The target was a carrier domain-containing protein from Streptomyces: MNTESVVNGNELEIAAMLEAAISADLELPDGQRVDWHMTFVELGLDSAAVVAVSGVAGERLGLEVPPEWLFDHPTIHDLARFLARKTSPEDDRV

The starting nanobody, numbered sequentially along its chain, was: DVQLQASGGGSVQAGGSLRLSCVASQNISSGYLMGWYRQVPGSQRERVALIYGDETDIAGSVEGRFTISRDNAKNSIYLQMNNLKPEDSAVYYCRAIGLGIYWGQGTQVTVSS

Modelled complex:
Amino acid sequence: MNTESVVNGNELEIAAMLEAAISADLELPDGQRVDWHMTFVELGLDSAAVVAVSGVAGERLGLEVPPEWLFDHPTIHDLARFLARKTSPEDDRV
Amino acid sequence: DVQLQASGGGSVQAGGSLRLSCVASQNISSGYLMGWYRQVPGSQRERVALIYGDETDIAGSVEGRFTISRDNAKNSIYLQMNNLKPEDSAVYYCRAIGLGIYWGQGTQVTVSS
Repeated sequence: MNTESVVNGNELEIAAMLEAAISADLELPDGQRVDWHMTFVELGLDSAAVVAVSGVAGERLGLEVPPEWLFDHPTIHDLARFLARKTSPEDDRV
Repeated sequence: DVQLQASGGGSVQAGGSLRLSCVASQNISSGYLMGWYRQVPGSQRERVALIYGDETDIAGSVEGRFTISRDNAKNSIYLQMNNLKPEDSAVYYCRAIGLGIYWGQGTQVTVSS
């Protein structure tokens, strides 16, 4: 009842979702943060994990997220910024 | 099953203050972004304030008037709403975003002139 799968338009929401997906894949302890500025390779994601994370992102955002975008935007920070722009009106952000 | 319970709504006059609370049923706040959203009938839900760890994001329309905070010991977040205006009248919803995405039930805030 309280579950809704779509997130859009906000960089912090997207970054949090990406961190949760990565944390689950890496099986990190509860409360352990993922560095938003380390590359996915540096974080230890293998190619299967990259595909899994891109799939979760696509589902949550309601759009296709090719795994290639994780290489083009290779950190949580960079990818969240890119995806926020993809899912929101093109407005100047102050 | 994660449950979010929002409370603290009510009626106040313009210029007044209210504090909303949202309690999560499990250890959700350690791994989730938490936030407040509001909705006036006939409109889309509007983001009001977000908190993730020590990071916050406050909507421009309420910046300087509303503050979001977290109490990890109580697994709760709060929205302090000061200098309330009639346009702040809405149903306010708590949300958690992480591996799962959850909404709480709304709490009505009514600000009269």

All structures and binding effects here were computed rather than measured, and may be mistaken.

## Design 1: position 57

The binding call for D57->Y, in CDR2, was a predicted gain. The aspartate had hydrogen-bonded to target N10, whereas the tyrosine packed against and hydrogen-bonded to target D92. Framework R45 and R47 also formed backbone hydrogen bonds with target V94 and D92. Exchanging a negative charge for a long, neutral ring plausibly suited this acidic tail. This design became the template.

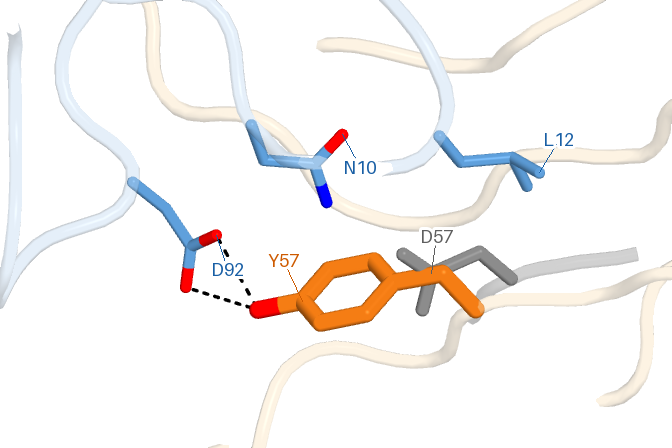
D57->Y with target N10, L12 and D92; in close-ups the old side chain is gray, the new one orange and the target's residues blue. Throughout, dashed lines are the polar contacts of just the one model drawn; the text follows the consensus of the predictions, so the two can differ.

## Design 2: positions 98 and 100

Against the template, G98->E with G100->S likely lost heavily on binding. These CDR3 glycines had only grazed the target, G98 at A20 and R60, and G100 at N2. The variant could not be placed reliably, so contacts offered no explanation.

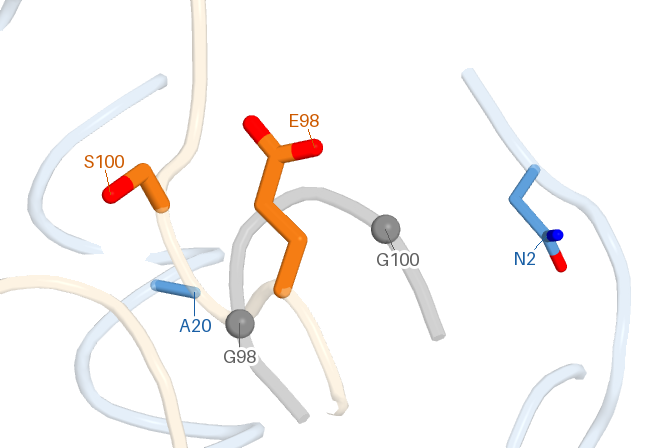
G98->E and G100->S laid onto the template's pose, with target N2 and A20.

## Design 3: positions 55 and 100

With E55->I and G100->Y, interaction with the target was predicted to be favoured. In CDR2, the isoleucine kept the glutamate's contact with target L12 and added W36, a hydrophobic pair suited to a nonpolar side chain. Y100 merely brushed target R60. The contributions could not be separated, and both mutations entered the template.

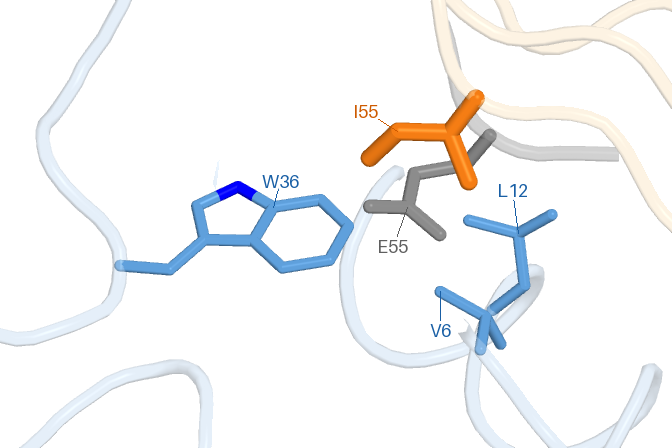
E55->I with target V6, L12 and W36.

## Design 4: position 98

The binding call for G98->R was a large predicted loss. The glycine had lain lightly against target M17 and A20. The arginine formed a salt bridge with target D30, but binder R47 and L50 lost their packing on target G9, and Y57 lost target N8. Accommodating a side chain here may have disturbed the wider fit.

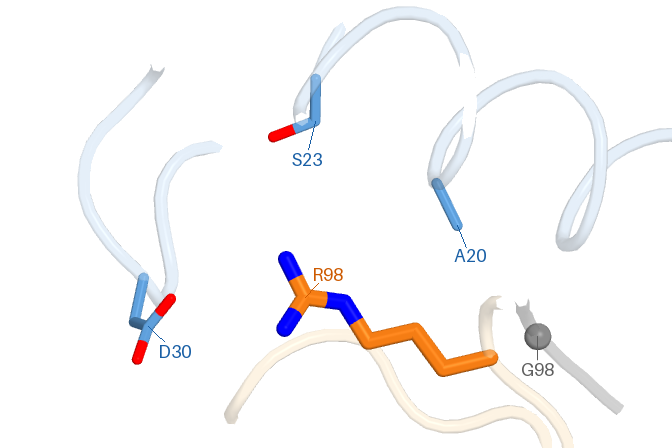
G98->R with target A20, S23 and D30.

## Design 5: position 52

Against the template, Y52->H in CDR2 likely lost on binding. Histidine preserved the hydrogen bond to target E19 and the contacts with A16 and W36, and touched R33, but no longer packed on L12 or E19. The larger tyrosine ring apparently filled this site better.

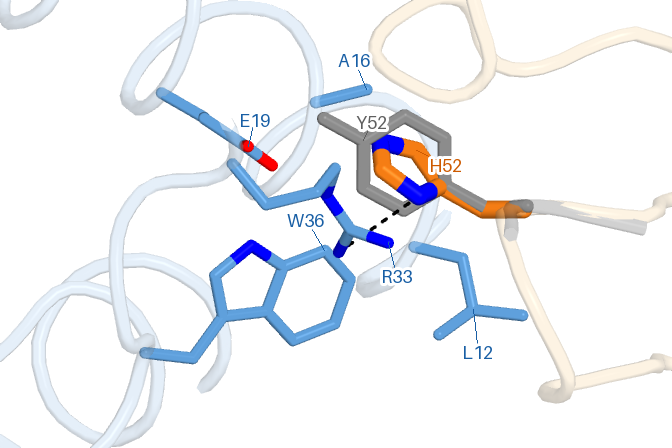
Y52->H with target L12, A16, E19, R33 and W36.

## Design 6: positions 50 and 57

Under the CDR2 mutations L50->M and Y57->K, interaction was predicted to be strongly disfavoured. L50 had rested on target G9, L12 and E13, and Y57 on N8 and G9. Flexible chains may have replaced these shapes poorly, but no dependable pose emerged to show it.

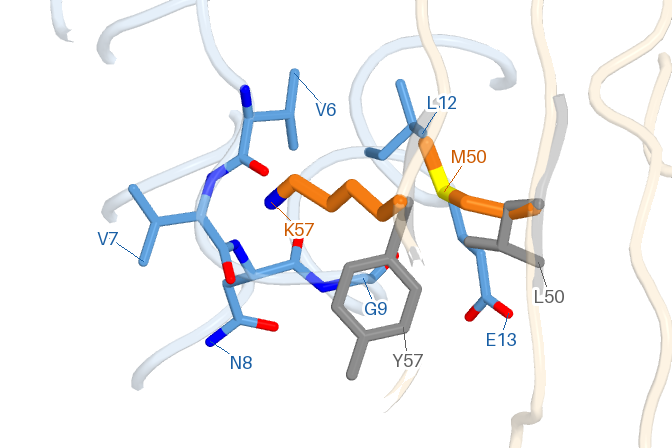
L50->M and Y57->K laid onto the template's pose, with target V6, V7, N8, G9, L12 and E13.

## Design 7: positions 100 and 101

The binding call for Y100->E with I101->K, in CDR3, was a large predicted loss. Both positions only skimmed target R60, before and after, and binder G98 gained a backbone hydrogen bond to it. The contacts did not explain the loss, although the glutamate made no salt bridge and the lysine brought a like charge near the arginine.

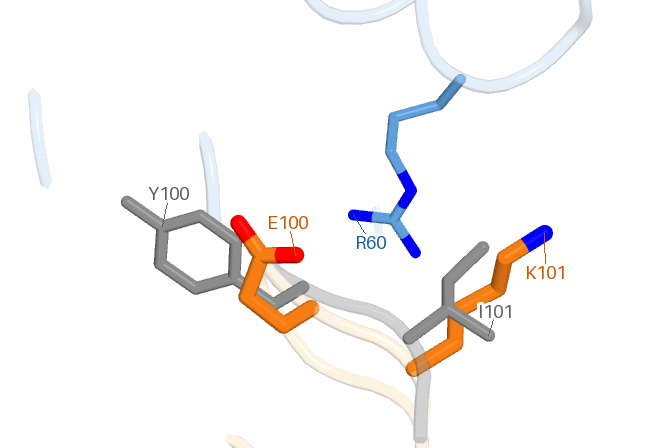
Y100->E and I101->K with target R60.

## Design 8: positions 55 and 101

Against the template, I55->Y with I101->F likely won on binding. Y55 retained target L12 and W36 and extended to E4 and V6. Where I101 had scarcely reached target R60, F101 packed on both R60 and M17. Broad aromatic faces suit methionine and arginine side chains, and either ring may have helped. Both were carried into the template.

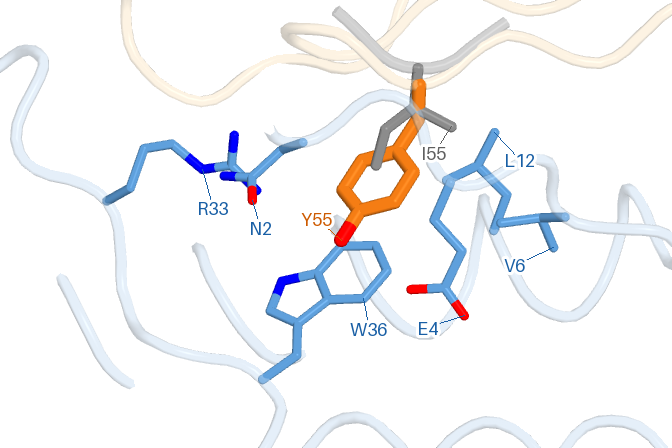
I55->Y with target N2, E4, V6, L12, R33 and W36.

## Design 9: position 101

Under the F101->Y variant, interaction was predicted to be disfavoured. The ring stayed on target R60 but left M17, and binder Y55 lost target E4. The added hydroxyl was probably ill suited to the nonpolar surface of the methionine.

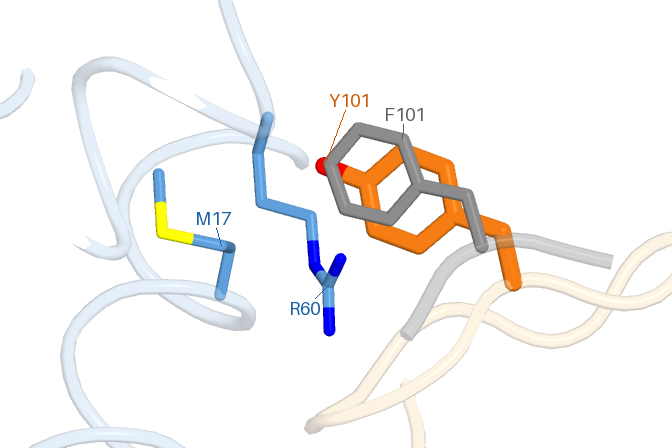
F101->Y with target M17 and R60.

## Design 10: positions 50 and 99

The binding call for L50->W with L99->Y was a large predicted loss. L50 had fitted against target G9, L12 and E13, while L99 in CDR3 had covered A20 and A21 and hydrogen-bonded through its backbone to R60. Crowding by the larger rings was possible, but the variant's placement was too uncertain to tell.

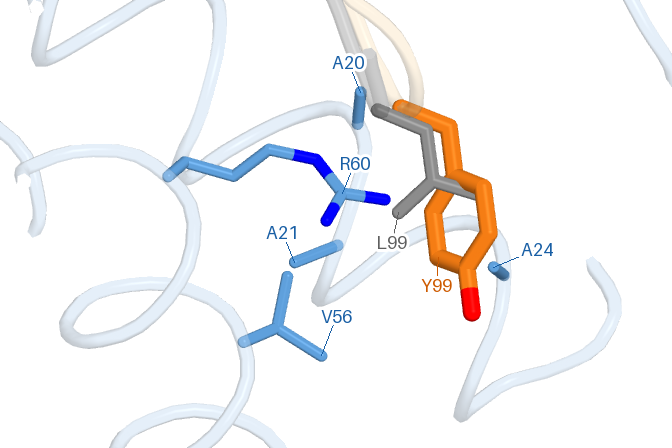
L99->Y with target A20, A21, A24, V56 and R60.

## Design 11: positions 99 and 101

Against the template, L99->V with F101->V likely lost by a wide margin. V99 kept the backbone hydrogen bond to target R60 but gave up A20 and A21. V101 lost target M17 and hardly met R60, which binder Y100 also stopped packing against. The valines seemed too short to cover this patch.

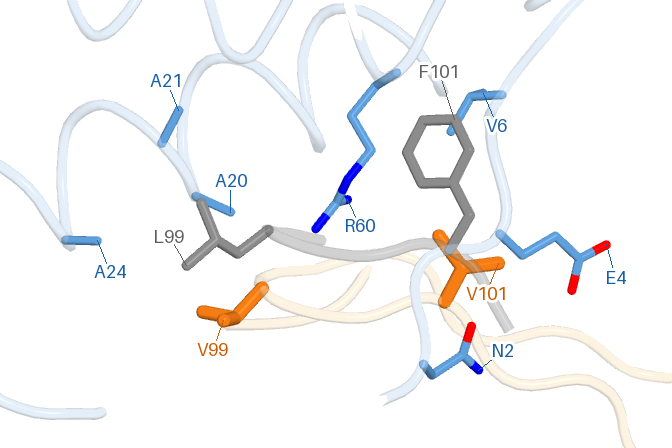
L99->V and F101->V with target N2, E4, V6, A20, A21, A24 and R60.

## Design 12: positions 33 and 99

With L33->M and L99->Y, interaction was predicted to be strongly disfavoured. In CDR1, M33 kept target L12 and E13 but lost A16. Y99 added target A24 and V56 to the leucine's contacts, yet binder L50, Y55 and Y57 lost target E13, V6 and V7, respectively. Wider reach in CDR3 apparently did not offset a looser fit elsewhere.

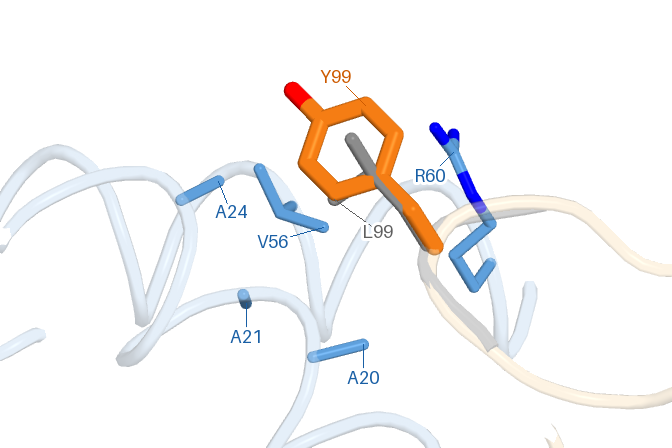
L99->Y with target A20, A21, A24, V56 and R60.

## Design 13: positions 53 and 57

The binding call for G53->S with Y57->S, in CDR2, was a large predicted loss. S53 turned a glancing contact with target R33 into a hydrogen bond, and S57 bonded to the backbone of target V7. However, the tyrosine's packing on target V7, N8, G9 and D92 disappeared, as did its bond to D92, and binder Y55 lost target E4 and V6. Small polar groups seemed a poor substitute for that coverage.

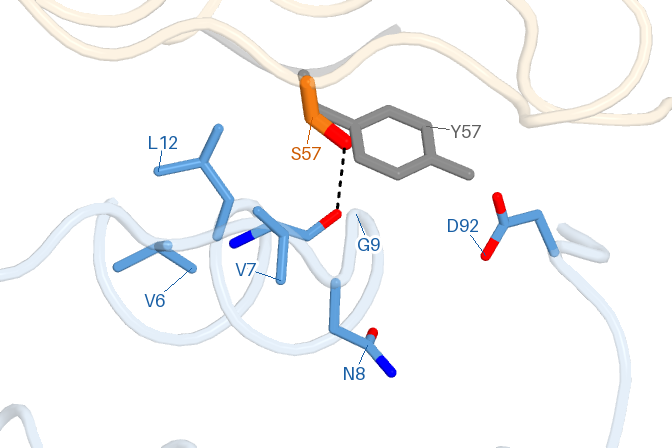
Y57->S with target V6, V7, N8, G9, L12 and D92.

## Design 14: positions 98 and 100

Against the template, G98->T with Y100->D likely lost heavily. T98 only grazed target A20, much as the glycine had. Y100 had packed on target R60, but D100 found no stable partner despite its complementary charge, and binder F101 lost target M17. Every design replacing G98 had fared poorly, suggesting that CDR3 needed glycine's small size or flexibility there.

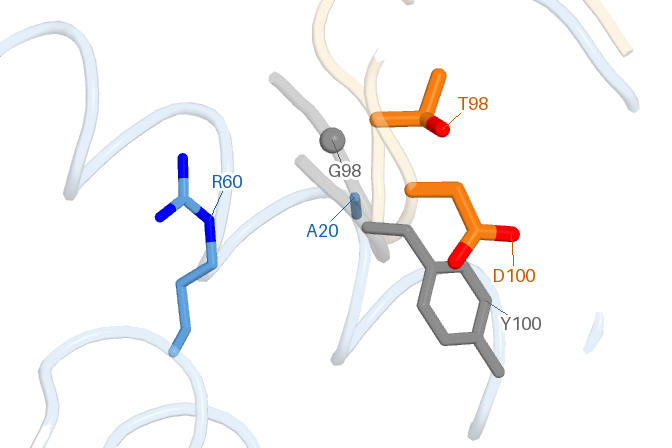
G98->T and Y100->D with target A20 and R60.

## Design 15: position 33

Under the L33->Q variant, interaction was predicted to be strongly disfavoured. Glutamine retained target L12, E13 and A16 and added a hydrogen bond to the L12 backbone. Binder R95 gained a salt bridge with target E13, while L99 lost target A20. The contacts alone did not account for so large a loss; burying a polar amide in place of leucine may have been costly.

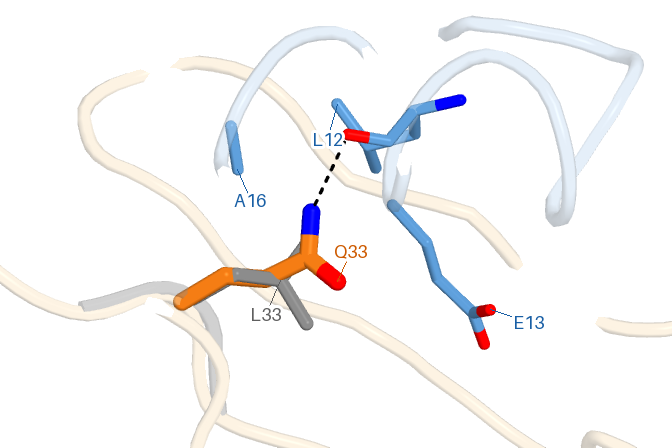
L33->Q with target L12, E13 and A16.

## Design 16: positions 55 and 99

The binding call for Y55->I with L99->V was a predicted loss. I55 held target L12 and W36 but relinquished E4 and V6, and V99 kept target A20 and its backbone bond to R60 but lost A21. The decline was milder than in design 11, which shared V99, hinting that removing F101 had mattered there.

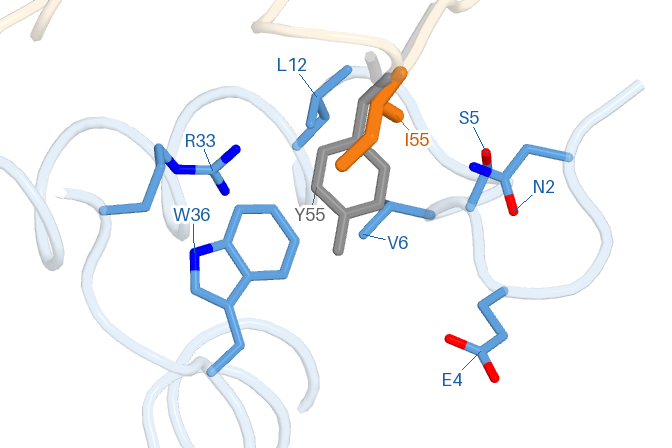
Y55->I with target N2, E4, S5, V6, L12, R33 and W36.

## Design 17: positions 55 and 99

Against the template, Y55->F with L99->I likely lost on binding. F55 still packed on target E4, V6, L12 and W36, and I99 kept A20, A21 and the backbone bond to R60. Unchanged contacts left open whether the missing hydroxyl or the altered branching was responsible.

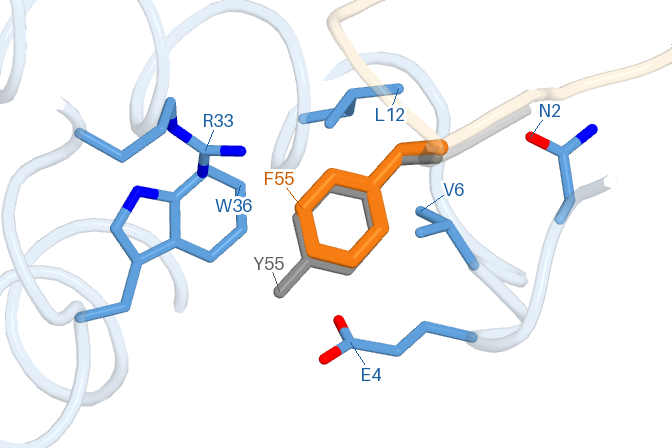
Y55->F with target N2, E4, V6, L12, R33 and W36.

## What the target favoured

Design 8 was the best overall, with far better predicted binding than the starting nanobody. It carried E55->Y, D57->Y, G100->Y and I101->F.

Its sequence was: DVQLQASGGGSVQAGGSLRLSCVASQNISSGYLMGWYRQVPGSQRERVALIYGDYTYIAGSVEGRFTISRDNAKNSIYLQMNNLKPEDSAVYYCRAIGLYFYWGQGTQVTVSS

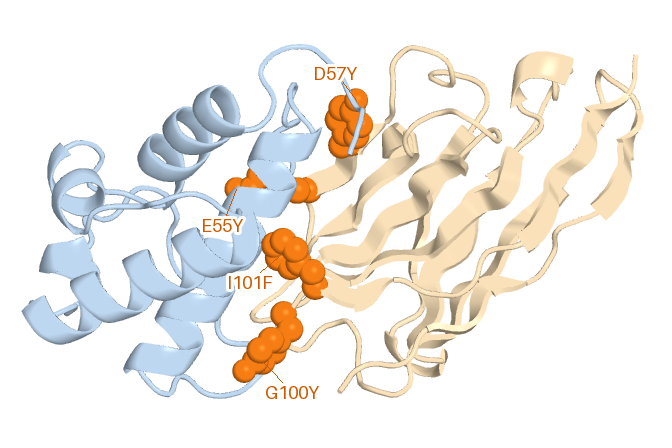
The final complex, with the target pale blue, the binder pale orange and the side chains that differ from the start as orange spheres.

The predictions favoured leucines at binder positions 33 and 50 against the target helix bearing L12 and E13, with framework Y37 hydrogen-bonding to E13 and R47 forming a salt bridge with it. In CDR2 they favoured tyrosines: Y52 on target L12, E19 and W36, Y55 spanning V6, L12 and W36, and Y57 reaching from V7 to D92. In CDR3 they favoured glycine at 98, leucine at 99 over target A20 and A21, tyrosine at 100 beside R60, and phenylalanine at 101 across M17 and R60. The support for positions 50, 55, 99 and 100 came only from paired mutations.

The modelled results argued against a side chain at 98, polar groups at 33 or 101, and smaller replacements for the aromatic rings. New hydrogen bonds or salt bridges did not rescue designs that gave up close packing.